The target is a bacterial PAS fold-4 domain-containing protein, with this sequence: MVDEVTLRAVLDSLPEEIVLVGPDHVIRYMNRFAKEQYAKEGGEALVGRSIFDCHNERSCALIREAWARLVAGEDETLMSENEKRRLYLRAVRDPQGRLLGYYEWYERLTPRGQPPASPEGGPKAL

The starting design is a 77-residue minibinder: SVREELRARYSEEDARLGEDFLRRFARLRVFEELTGEEARERARAVAKAVYPDPRKAEIAYYALLLLREARERRRRQ

Predicted starting complex, target first:
């Protein structure tokens, strides 16, 4: 049986940021990578703040729309994309399916001689 | 039509808010698969998630209810 200390160590060992946000849009947890990535913005001190206080108006609108789709029942929703990666919001649900919050998830795009992924919304992007 | 009902009830600006909400969210599978009270509760939750302003959330919610009623009426026929 795995304990909480070990589970946190797994998250802290990921080479990607994990930022867990509650349904009230308050940051609840950041793994080690995320704290280092956002050290200049406050690092661990960001935990407990509203994610909307950390983003401009356009980014806040994107987060609200992505969140609304998770509220509607989707488990993952594309929030943004650039040539290197796609950012998703992913739902965190209990075993009964109740929405507990969300986290950010980055998908690395494949660079092996292929052109960057198409802008979001196009059939070719799939 | 749902558009006509929105425009009969609300100002042009508010009716457009409802229409825009439907354009963005009405095609989600959950709204096609849920009926009754569960559908109403989910619609309210989605509207509130999009619009923190309760007045705007109410318009969005009402628009989705109108669409759901229209779809249910068509399924009975």
């Amino acid at each position: 049986m795995v304990d909480e200390v070990t589970l946190r160590a797994v998250l802290d060992s990921l080479p990607e940021e994990i930022v867990l946000v509650g349904p009230d849009h308050v940051i609840r947890y950041m793994n080690r990578f995320a704290k280092e990535q956002y050290a200049k913005e406050g690092g661990e001190a960001l935990v407990g703040r509203s994610i909307f206080d950390c983003h401009n108006e356009r980014s806040c609108a994107l987060i609200r729309e992505a969140w609304a789709r998770l509220v509607a029942g989707e488990d993952e929703t594309l929030m943004s994309e650039n040539e290197k990666r796609r950012l998703y919001l992913r739902a965190v649900r209990d075993p009964q399916g109740r929405l507990l919050g969300y986290y950010e998830w980055y998908e690395r795009l494949t660079p092996r001689g292929q052109p960057p992924a198409s802008p979001e919304g196009g059939p070719k992007a799939l | 039509s749902v558009r006509e009902e929105l425009r009969a009830r609300y100002s042009e600006e508010d009716a457009r808010l409802g229409e825009d909400f439907l354009r963005r969210f009405a095609r989600l599978r959950v709204f096609e698969e849920l009926t009754g009270e569960e559908a109403r509760e989910r619609a309210r939750a989605v509207a509130k998630a999009v619009y923190p302003d309760p007045r705007k959330a109410e318009i969005a919610y009402y628009a989705l209810l109108l669409l759901r009623e229209a779809r249910e009426r068509r399924r009975r026929q």

Every structure and binding outcome described here is a computational prediction, not a measurement.

Does binding get better or worse with aspartate in place of the binder's Arg24? Worse, according to the prediction. Arg24, in the second helix, forms a salt bridge with target Glu65 and a backbone hydrogen bond to target Arg69. Aspartate keeps the hydrogen bond but loses the bridge, probably because it is short and shares the glutamate's negative charge. The starting design remains the parent, the best design so far, on which each variant is built.

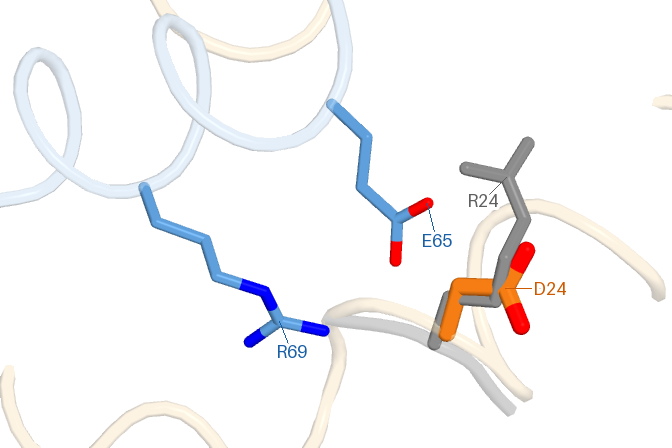
Aspartate in place of Arg24, near target Glu65 and Arg69, with the old side chain gray, the new one orange and target residues blue. Dashes in these pictures mark polar contacts in a single prediction; the text counts only contacts that most of the models share.

Does alanine in place of binder Leu28 improve binding? No, a regression is predicted. This loop leucine only brushes target Arg69, Ala72 and Glu74, and alanine brushes Ala72 alone. Binder Phe25 also stops packing against target Glu65, and binder Arg42 loses its hold on Ala72. The leucine's bulk may help position its neighbors, and it stays.

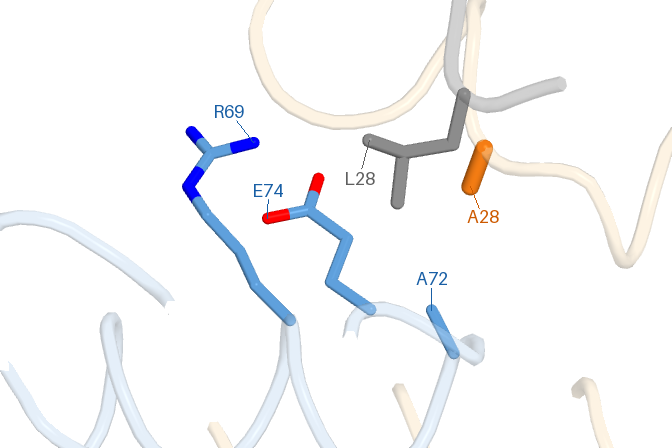
Alanine in place of Leu28, with target Arg69, Ala72 and Glu74.

Suppose you are considering a variant with tryptophan in place of binder Leu28 and arginine in place of binder Glu72. Would it bind better or worse than the parent? Worse; predicted binding drops. Tryptophan loses the leucine's light contacts, and binder Val30 no longer rests against target Ala72. Binder position 72, in the fifth helix, has no steady target contact either way. The large ring may fit the loop poorly, but the two effects cannot be separated, and neither change is kept.

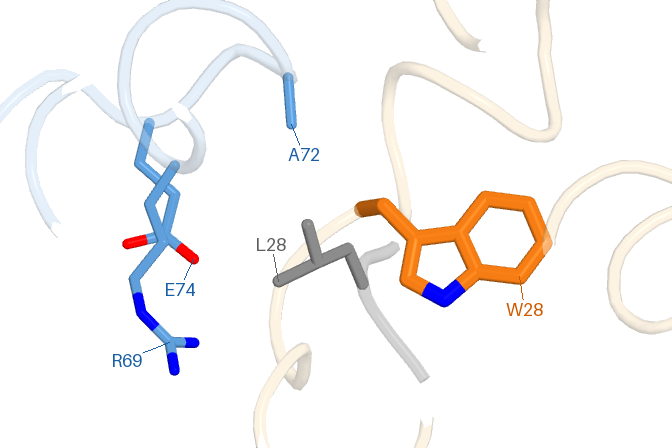
Tryptophan in place of Leu28, with target Arg69, Ala72 and Glu74.

Do serine in place of binder Ala26 and aspartate in place of binder Arg27 favor or disfavor binding? They favor it in the model. Neither original loop residue touches the target steadily, nor does the serine, but Asp27 forms a salt bridge with target Arg69. Binder Arg24 now also packs against target Glu65, and binder Leu28 against target Ala72. Offering Arg69 an opposite charge is a plausible explanation, though this pair alone cannot assign the credit. The variant becomes the parent.

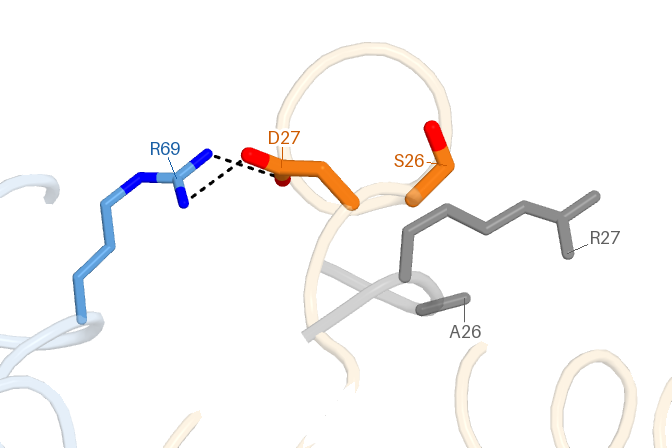
Aspartate in place of Arg27 and serine in place of Ala26, with target Arg69.

What happens to affinity with asparagine in place of binder Arg24 and alanine in place of binder Leu28? Predicted affinity falls sharply. Asparagine keeps the backbone hydrogen bond to target Arg69, but offers Glu65 only a hydrogen bond where arginine supplied packing and a salt bridge. Binder positions 28 and 30 both lose their packing on target Ala72, although binder Ala49 gains contact with target Val71. Both changes may contribute, since each position has already suffered from a shorter side chain. Both are dropped.

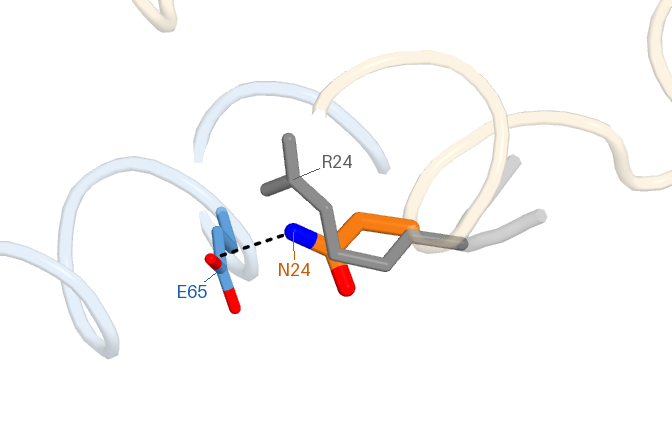
Asparagine in place of Arg24, with target Glu65.

What is the expected outcome of histidine in place of binder Phe25 and tyrosine in place of binder Pro52? Probably much weaker binding. In the parent, Phe25 lies across target Glu65, Ala68 and Arg69, while Pro52, in a loop, rests against target Arg64. The variant cannot be placed reliably on the target, so its contacts are unknown. A more polar ring at 25 or a bulkier, less constrained residue at 52 could be responsible. The parent stands.

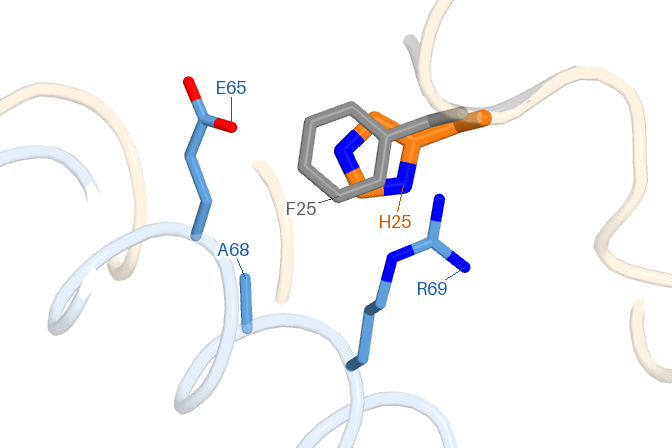
Histidine in place of Phe25, laid onto the parent's pose, with target Glu65, Ala68 and Arg69.

Is binding better or worse with arginine in place of binder Ala49? Far worse, most likely. Ala49, in the fourth helix, packs against target Ala68, and with arginine the model finds no trustworthy bound arrangement. Two facing alanines let helices approach closely, so there is probably little room for a long, charged side chain. Alanine is retained.

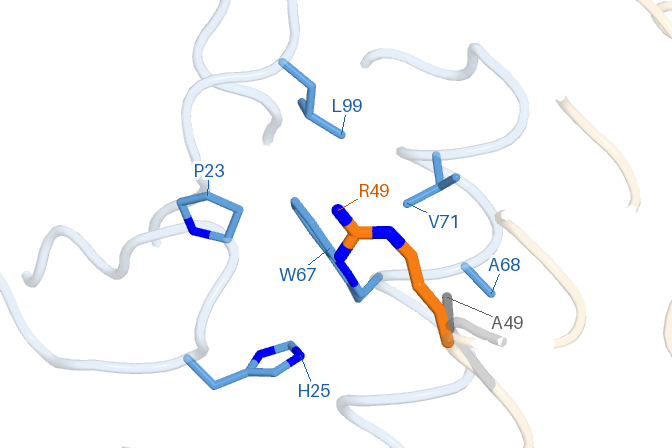
Arginine in place of Ala49, laid onto the parent's pose, with target Pro23, His25, Trp67, Ala68, Val71 and Leu99.

Is the variant with isoleucine in place of binder Asp27 and proline in place of binder Ala45 an improvement? No, the prediction is a large regression. The parent's Asp27 pairs with target Arg69 and its Ala45 grazes target Val71, but how the variant would sit is uncertain. Isoleucine cannot form a salt bridge, and proline, lacking a backbone amide hydrogen, may distort the fourth helix. Either could do the damage, and neither is carried forward.

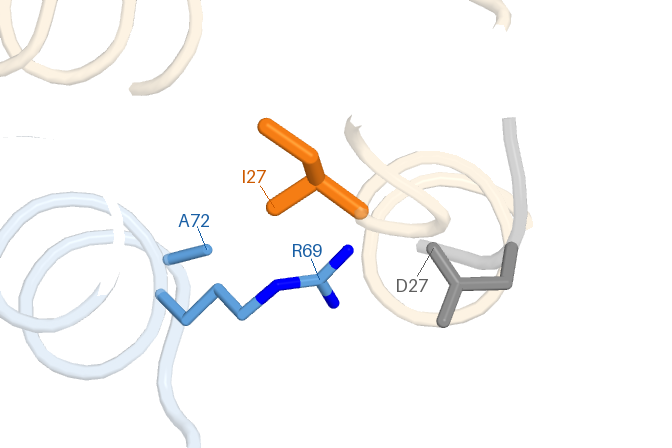
Isoleucine in place of Asp27, laid onto the parent's pose, with target Arg69 and Ala72.

If you ordered the variant with arginine in place of binder Asp27, should you expect better or worse binding than the parent's? Worse; modelled binding declines. The salt bridge to target Arg69 disappears, Arg27 finds no lasting partner, and binder Arg24 stops packing against target Glu65. Because this restores the original residue while leaving Ser26, it shows that aspartate itself helps in the model, presumably by complementing Arg69's charge. Asp27 stays.

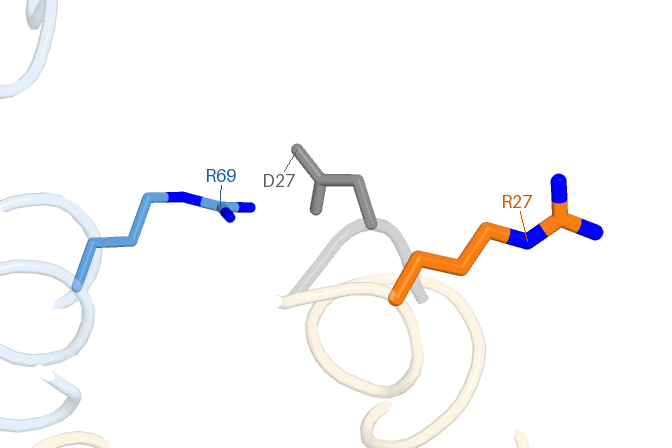
Arginine in place of Asp27, with target Arg69.

Does leucine in place of binder Ala45 favor or disfavor binding? Neither, as far as the prediction can tell. Leucine, like alanine, only grazes target Val71. Both suit a helix, and the extra hydrophobic bulk apparently finds nothing more to pack against. The parent is unchanged.

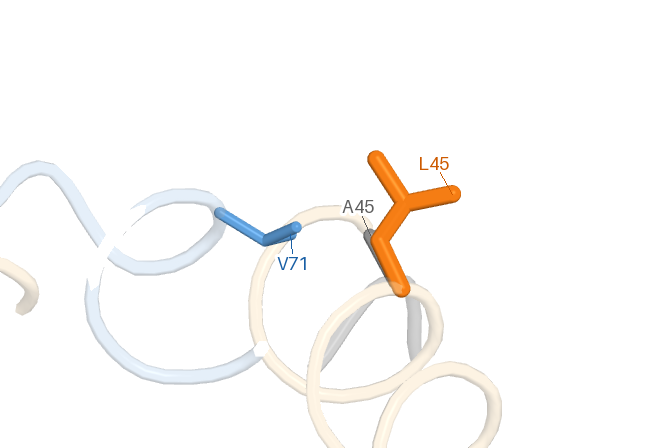
Leucine in place of Ala45, with target Val71.

How does affinity respond to isoleucine in place of binder Leu17 and tyrosine in place of binder Val30? Computed affinity holds about steady. Position 17, in the second helix, has no steady target contact with either residue. Val30, in the third, packs against target Ala72, whereas tyrosine touches Ala72 and Glu74 lightly. This suggests some latitude at position 30, but neither change is adopted.

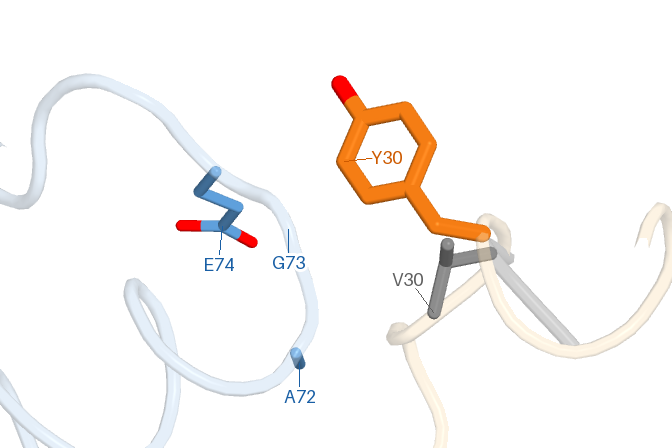
Tyrosine in place of Val30, with target Ala72, Gly73 and Glu74.

What binding outcome is expected from methionine in place of binder Leu67? Probably improved binding. Neither residue makes steady contact with the target from this position in the fifth helix, so the contacts do not explain the gain. Flexible methionine might settle better within the binder, though that is conjecture. This variant becomes the parent.

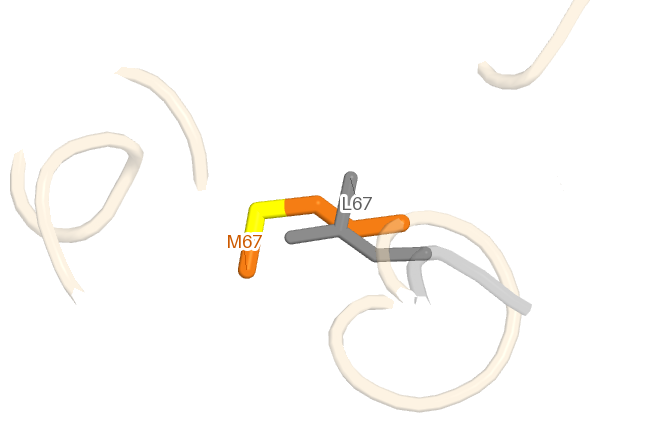
Methionine in place of Leu67, with no target residue close enough to draw.

Does binding get worse or better with glycine in place of binder Ser1 and arginine in place of binder Lys48? Most likely neither, in the model. Both positions lack steady target contacts before and after. One is the end of the chain, and the other keeps its positive charge in the fourth helix, which may be why the pair matters little. The parent is retained.

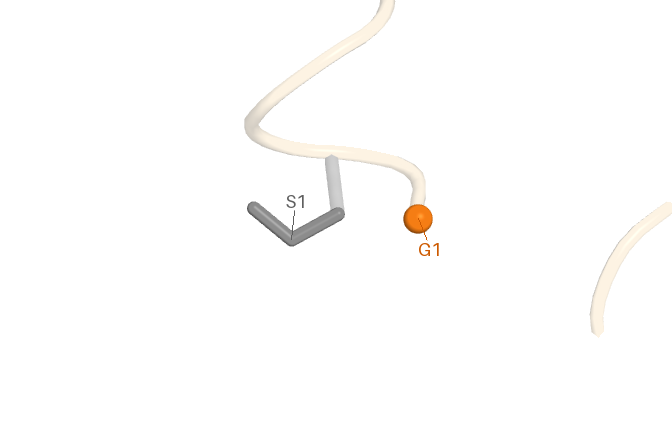
Glycine in place of Ser1, with no target residue close enough to draw.

Do methionine in place of binder Phe25 and histidine in place of binder Arg42 represent an improvement? No, predicted binding is much worse. Methionine still packs against target Glu65 and Arg69 but misses Ala68. Arg42, in the fourth helix, packs against target Ala72 and hydrogen bonds to its backbone, while histidine merely skims Val71 and Ala72. Histidine probably lacks the reach, and methionine lacks the broad, flat ring, but their shares of the loss are unknown. Both are set aside.

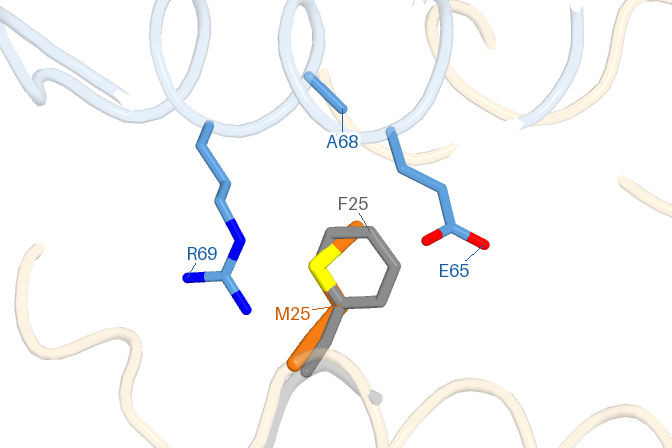
Methionine in place of Phe25, with target Glu65, Ala68 and Arg69.

You could order a variant with phenylalanine in place of binder Tyr10 and leucine in place of binder Glu72. Would it bind better or worse than the parent? Better; predicted binding improves. Neither loop position 10 nor helical position 72 touches the target steadily, before or after, so the contacts offer no explanation. Both changes remove polar groups and might affect the binder's own packing, but neither can be credited alone. The variant becomes the parent.

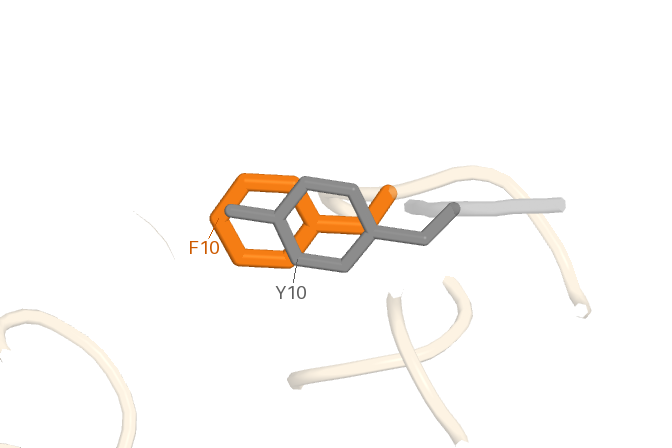
Phenylalanine in place of Tyr10, with no target residue close enough to draw.

Is binding favored or disfavored by glutamine in place of binder Arg42 and threonine in place of binder Val46? It is strongly disfavored in the prediction. In the parent, Arg42 holds target Ala72 and its backbone, and Val46, one turn along, packs against Val71 and Ala72. The variant yields no dependable bound structure. Glutamine is shorter and uncharged, and threonine brings a hydroxyl to a nonpolar patch, so either could weaken the interface. Neither is kept.

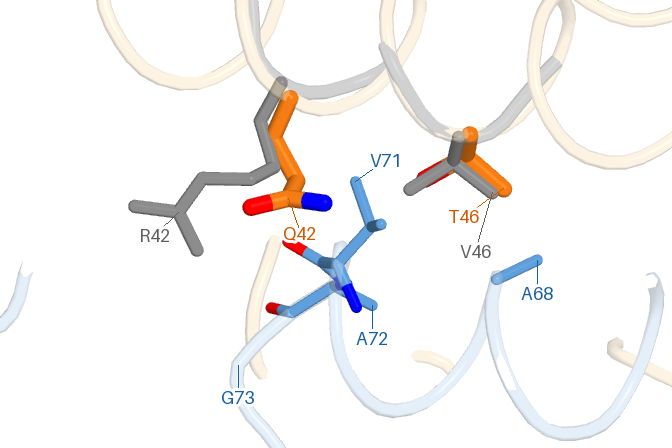
Glutamine in place of Arg42 and threonine in place of Val46, laid onto the parent's pose, with target Ala68, Val71, Ala72 and Gly73.

The best design overall carries Phe10, Ser26, Asp27, Met67 and Leu72. It is predicted to bind far better than the starting design, through a confidently modelled interface, and its sequence is: SVREELRARFSEEDARLGEDFLRRFSDLRVFEELTGEEARERARAVAKAVYPDPRKAEIAYYALLLMREARLRRRRQ

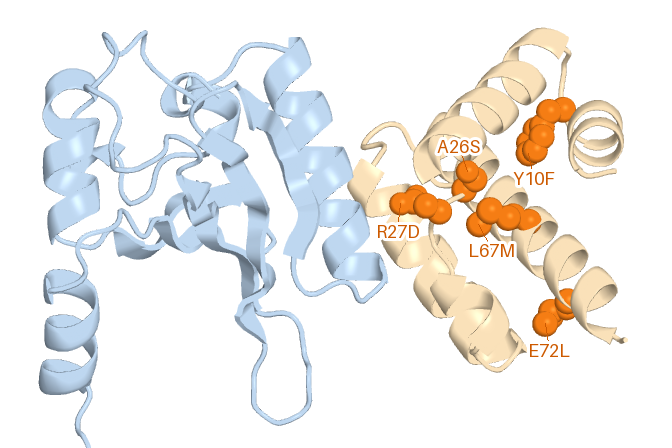
The final complex, with the target pale blue, the binder pale orange and side chains that differ from the start as orange spheres.

The predictions favor a binder that complements the target's helical stretch from Arg64 to Ala72. They call for a long, positive side chain at binder position 24 to pair with target Glu65, and a negative one at 27 to pair with Arg69, even though Asp27 also lies near the like-charged target Glu74. Between these, binder Phe25 covers the nonpolar stems of Glu65 and Arg69.

Around target Val71 and Ala72, the favored design packs moderately sized hydrophobic residues, Leu28, Val30 and Val46, while its Arg42 reaches the Ala72 backbone. Binder position 49 appears to need a small side chain against target Ala68, and binder Pro52 rests against target Arg64. The evidence for Phe25, Arg42, Val46 and Pro52 comes from paired changes, so their individual importance is less certain. Met67, and Phe10 together with Leu72, are favored for reasons the interface does not reveal.

The predictions argue against a negative charge at binder position 24, a positive one at 27, alanine at 28 and arginine at 49. More tentatively, they discourage tryptophan at 28, proline at 45 and shorter replacements for Arg42. Leucine at 45 and tyrosine at 30 appear tolerated, but bring no predicted gain in the variants tried.